Biochemist: The target is a bacterial CENP-V/GFA domain-containing protein, with this sequence: MAVSAVEGSCLCGQVRFSLLPPFEKMLHCHCARCRKGTGTGHATNLLIGKEQISWLSGEDLISRFDLPGAKSFGKWFCRSCGSPVPRLSRSGYVVVPAGSLDSDPGISPSGRIFWDSRASWSCEEGDLPTYSGYPES

The starting design is a 78-residue minibinder: GRSLDELIEEFNRLADAIYAIADAPDSDSRRARRRIRRLVNRLVDVGEEIKESHGGSGDDRLHDVFFVRFDMSHAYLN

How does it sit?

Structural biologist: The structures and binding effects here are all computed, with nothing measured. On the binder's first helix, N12 and D16 meet target K71, while Y19 and D23 meet target R90. On its third helix, H63 and D64 lie against target R33, and F66, F67 and F70 cover a largely hydrophobic surface including target L27, L47, Y93, I113 and F114. Binder D71 hydrogen-bonds to target S89 and S91.

Biochemist: The first trial is F67H. That phenylalanine rests on target L47, Y93 and I113.

Structural biologist: Predicted binding is essentially unchanged, so F67 stays. The histidine lies against target F114 instead, and neighbouring contacts reshuffle. The position seems to tolerate a more polar ring.

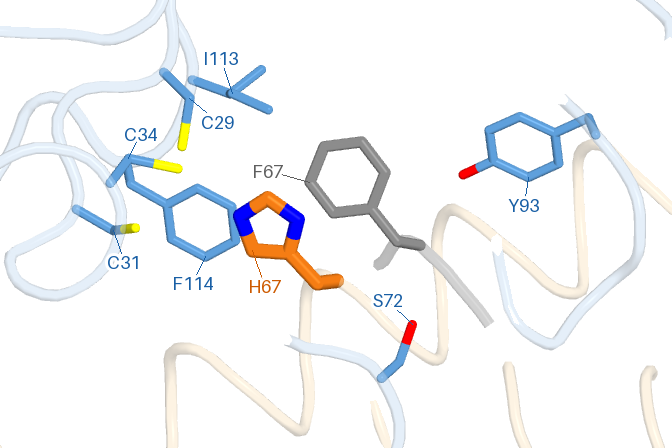
F67H, with the old side chain gray, the new one orange and target residues, including Y93, I113 and F114, blue. In every panel, a dashed line is a polar contact in that particular model; the description keeps to bonds found in a majority of the models.

Biochemist: What about D16G, at the first helix's salt bridge to target K71?

Structural biologist: It is expected to hurt, and the variant has no reliable pose. Glycine removes the charge and tends to destabilize helices, and either could be responsible. We keep D16.

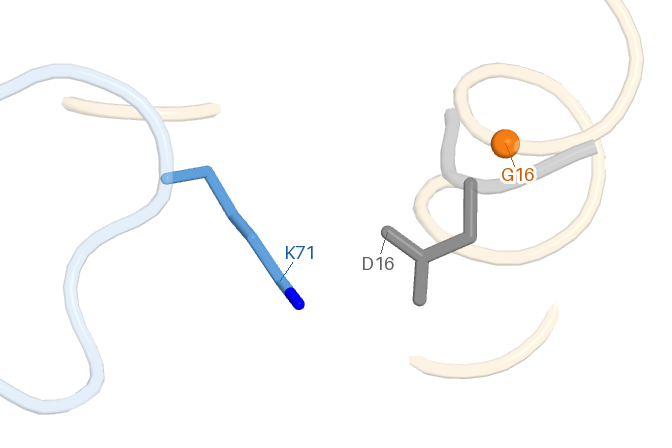
D16G beside target K71.

Biochemist: Next is D64E. The aspartate pairs with target R33, touches A70 and K71, and hydrogen-bonds to the backbone of K71 and S72.

Structural biologist: Predicted affinity is higher, and this becomes the working design. Glutamate keeps those interactions except the bond to S72. Elsewhere some packing is lost, while binder A15 reaches target K71, and binder D71 and H74 gain contacts with target Y93. The longer acid may let the helix settle better while still reaching the arginine.

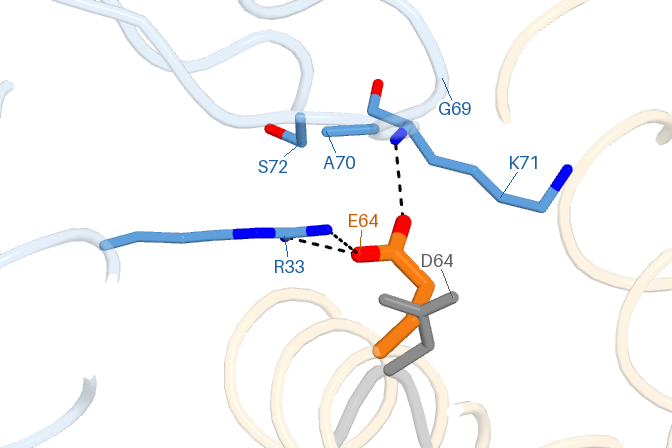
D64E with target R33, A70, K71 and S72, the old binder overlaid on the new pose.

Biochemist: And A15L, where the first helix now touches target K71?

Structural biologist: Predicted binding is sharply reduced, with no dependable placement of the binder. There is probably too little room for leucine, so alanine remains.

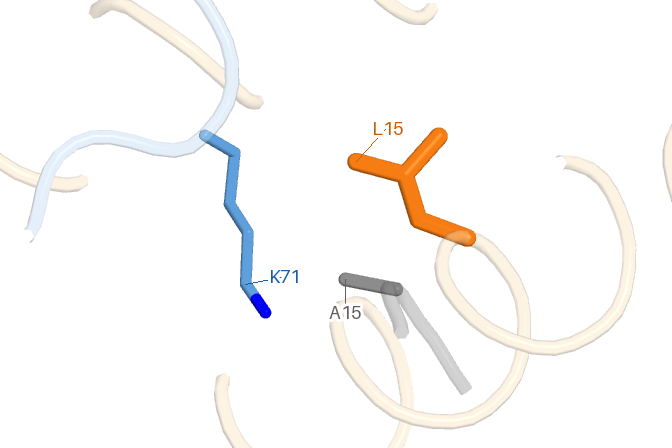
A15L next to target K71.

Biochemist: Y19W changes the first-helix ring that lies against target K71 and R90.

Structural biologist: Predicted affinity is lower, and Y19 is retained. Tryptophan keeps both contacts and adds a hydrogen bond to target S91, but binder A15 loses target K71 and binder D71 loses its bond to target Y93. The larger ring may shift the binder at a cost its new contacts cannot repay.

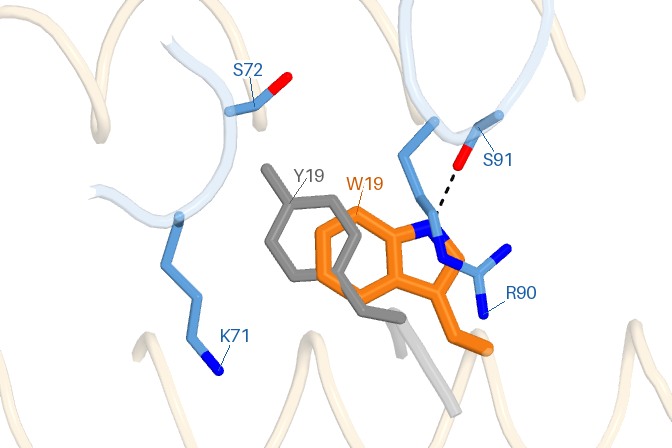
Y19W among target K71, S72, R90 and S91.

Biochemist: What does E64Q do? The glutamate bridges to target R33 and holds the loop at A70 and K71.

Structural biologist: It is expected to hurt badly, and no trustworthy pose emerges. Glutamine is nearly the same size but neutral, which suggests that the charge facing R33 matters. E64 stays.

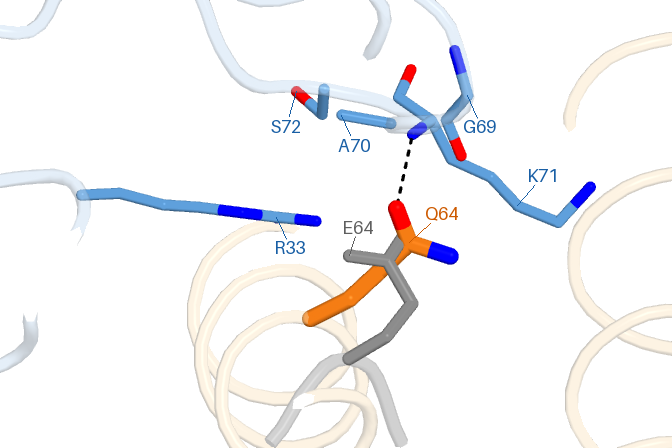
E64Q with target R33 and the stretch from G69 to S72.

Biochemist: Farther along the third helix comes H74Y. The histidine sits against target K25, L47 and Y93.

Structural biologist: Predicted binding is improved, and Y74 joins the working design. It keeps those partners and adds a hydrogen bond to the backbone of L47, though binder E64 loses its packing against target K71. A larger ring with a hydroxyl plausibly suits these strands, covering their side chains while reaching the main chain.

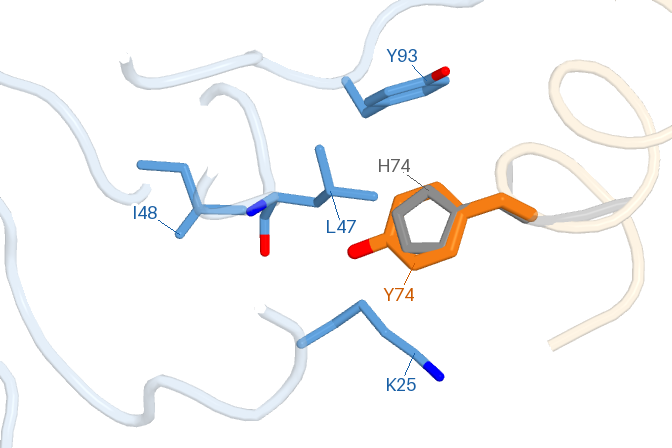
H74Y with target K25, L47, I48 and Y93.

Biochemist: Then Y76H. This tyrosine, near the binder's end, leans on target S91 and hydrogen-bonds to its backbone.

Structural biologist: Predicted affinity is far lower, and the binder's position becomes uncertain. Histidine may be too short to make that bond, or may support the binder's own fold less well. We keep Y76.

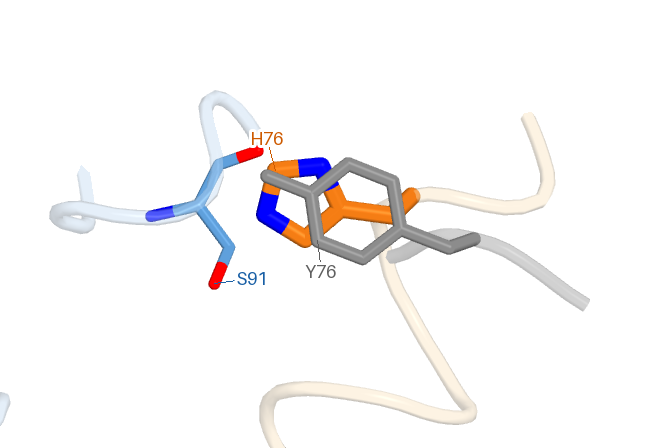
Y76H near target S91, the variant overlaid on the earlier design's pose.

Biochemist: How about M72I, where the third helix only grazes target S91?

Structural biologist: Predicted binding stays about level, so M72 remains. Isoleucine makes no consistent target contact. Binder D71 gains a hydrogen bond to target S72, while binder F70 and Y74 each lose an interaction with target L47. The position looks peripheral.

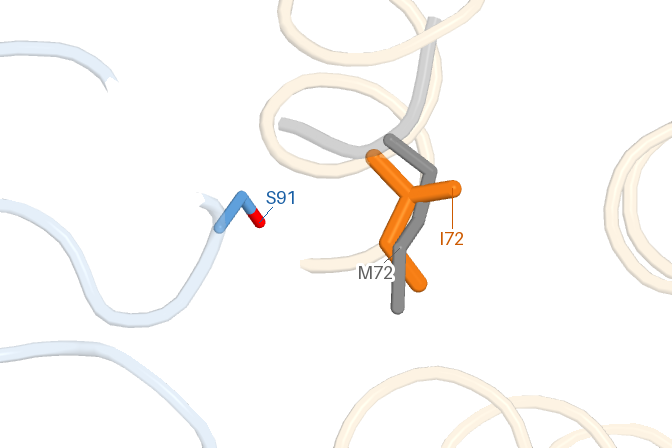
M72I near target S91.

Biochemist: A22I alters a first-helix alanine that just brushes target R90.

Structural biologist: That is expected to hurt, and it is set aside. Isoleucine still only brushes R90, while binder D28 loses a salt bridge to target K50 and binder Y76 stops packing against target S91. In this setting, the bulk may disturb neighbours without adding useful contact.

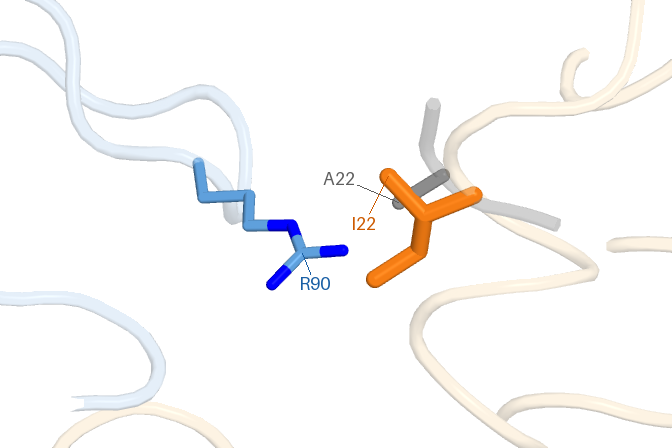
A22I beside target R90.

Biochemist: And N12Q, at an asparagine that rests against target K71?

Structural biologist: Predicted binding is reduced, so N12 stays. Glutamine touches the same lysine, and the contacts do not explain the difference.

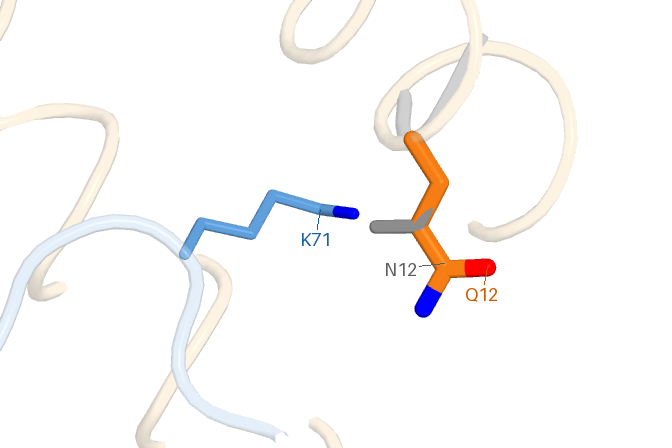
N12Q next to target K71.

Biochemist: The next trial combines A22I/H63L/F67Q. In the working design, A22 skims target R90, H63 touches target C31, R33 and F114, and F67 lies on target F73 and F114.

Structural biologist: Together they are expected to help, and all three are carried forward. I22 lightly touches target R90 and S91, and L63 keeps C31 and R33. Q67 lies against target F114 and R33 and hydrogen-bonds to the arginine. Binder E64 picks up target A70, though the D28 bridge and some packing by binder Y19 and Y76 are lost. The surroundings of R33 may be better matched, but no single substitution can take the credit, and A22I alone was unfavorable.

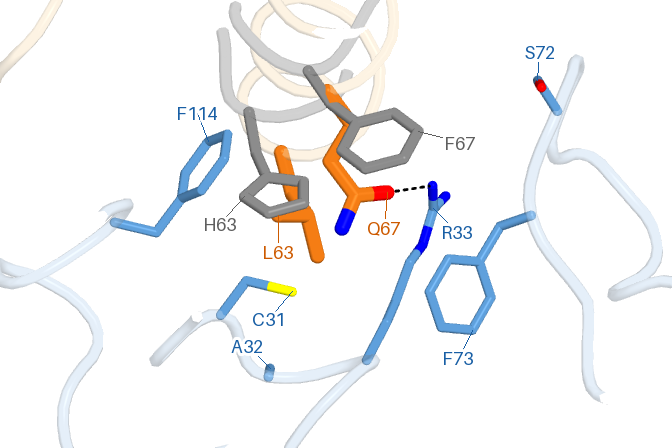
H63L and F67Q with target C31, R33, F73 and F114.

Biochemist: What about R33Q, at the binder's own R33? It sits in the second helix with no lasting target contact.

Structural biologist: There is no appreciable change in predicted affinity, and the arginine stays. Glutamine also makes no lasting contact, although binder Y19 regains target S72. The position is probably too remote to matter much.

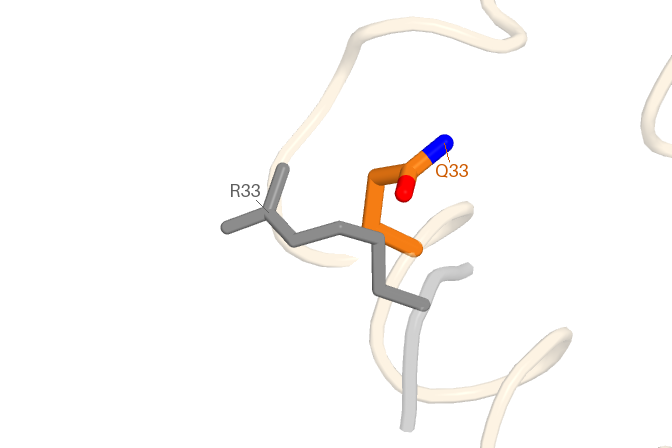
R33Q on the binder, with no target residue close enough to draw.

Biochemist: Now L63F, where the leucine lies against target C31 and R33.

Structural biologist: Predicted affinity drops, so we keep L63. Phenylalanine holds both partners and reaches target F114, but binder Q67 loses its contact there. The large ring may crowd its neighbour.

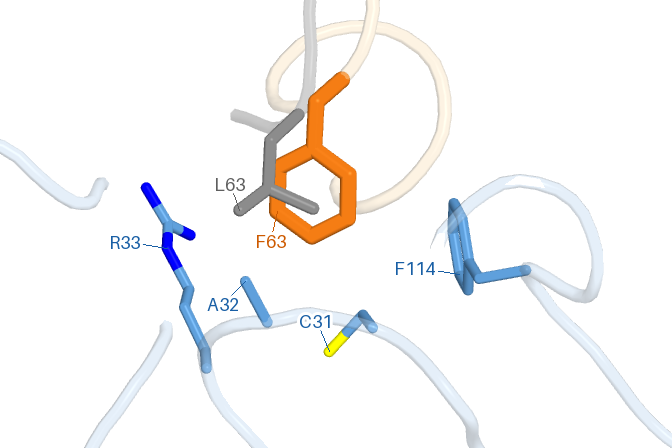
L63F with target C31, A32, R33 and F114.

Biochemist: Q67W replaces the glutamine that hydrogen-bonds to target R33 and touches F114. What follows?

Structural biologist: Predicted binding is much the same, and Q67 remains. Tryptophan gives up R33 and spreads over target S72, F73 and F114. Aromatic packing seems to offset the hydrogen bond, which fits the earlier tolerance of histidine here.

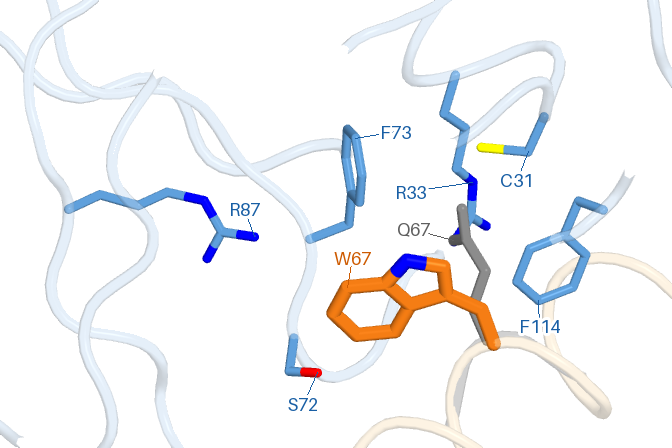
Q67W among target R33, S72, F73 and F114.

Biochemist: And E64A? That glutamate pairs with target R33, touches A70 and K71, and bonds to the K71 backbone.

Structural biologist: It is expected to hurt, so E64 stays. Alanine scarcely reaches R33 and loses the loop contacts. As with glutamine, the missing acid is the likely cause, though the contacts do not say why glutamine fared so poorly.

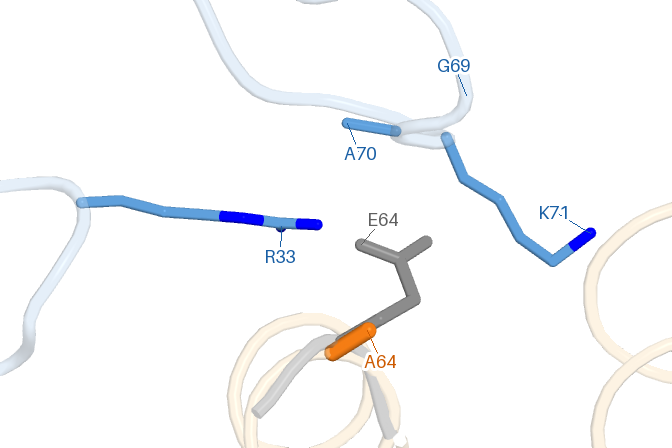
E64A with target R33, G69, A70 and K71.

Biochemist: What of L63M, again at the leucine against target C31 and R33?

Structural biologist: Predicted affinity is about equal, and leucine is retained. Methionine keeps R33 and trades C31 for target A32. A flexible nonpolar chain apparently fits here more easily than phenylalanine does.

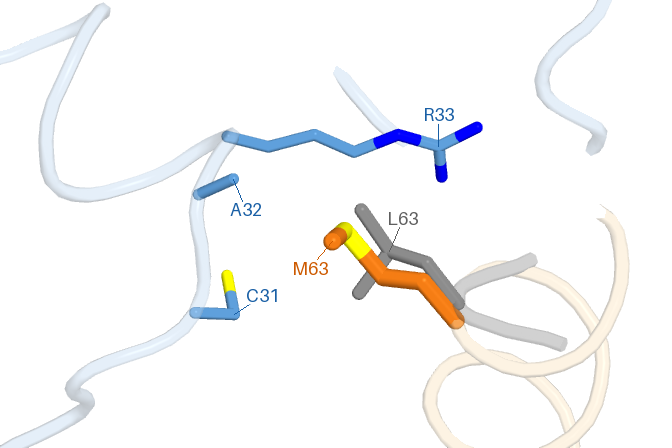
L63M with target C31, A32 and R33.

Biochemist: Which design comes out best overall?

Structural biologist: The one carrying A22I/H63L/D64E/F67Q/H74Y. Its predicted binding is greatly improved over the start, and its interface is modelled with confidence.

Its sequence is: GRSLDELIEEFNRLADAIYAIIDAPDSDSRRARRRIRRLVNRLVDVGEEIKESHGGSGDDRLLEVFQVRFDMSYAYLN

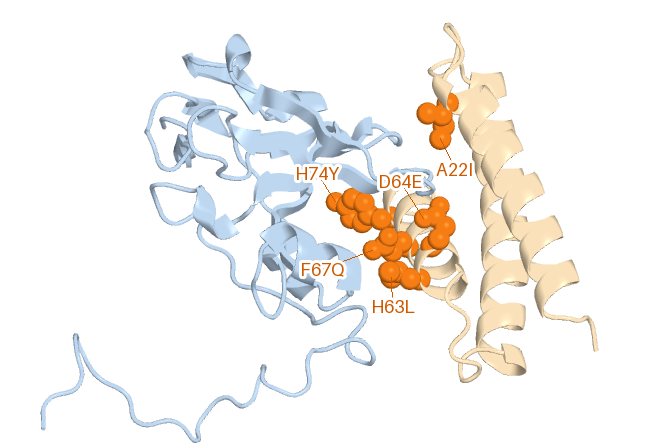
The final complex, with the target pale blue, the binder pale orange and side chains that differ from the start as orange spheres.

Biochemist: So what does this target want from a binder?

Structural biologist: The predictions favor acids facing its basic residues, above all glutamate at binder 64 for target R33, along with D16 for target K71. Binder D23 pairs with target R90, though it was never varied. Around target K71, they favor the existing N12, a small A15, and tyrosine over tryptophan at 19.

On the third helix, they favor leucine or methionine at 63, tyrosine at 74 against the target's strands, and tyrosine kept at 76, although it is not among the main final contacts. Position 67 accepts polar or aromatic side chains. Binder F66 and F70 cover the hydrophobic surface and D71 bonds to target S91 and Y93, but these too are untested.

The predictions argue against removing the acids at 16 or 64, enlarging 12, 15 or 19, placing phenylalanine at 63 or histidine at 76, and introducing isoleucine at 22 on its own.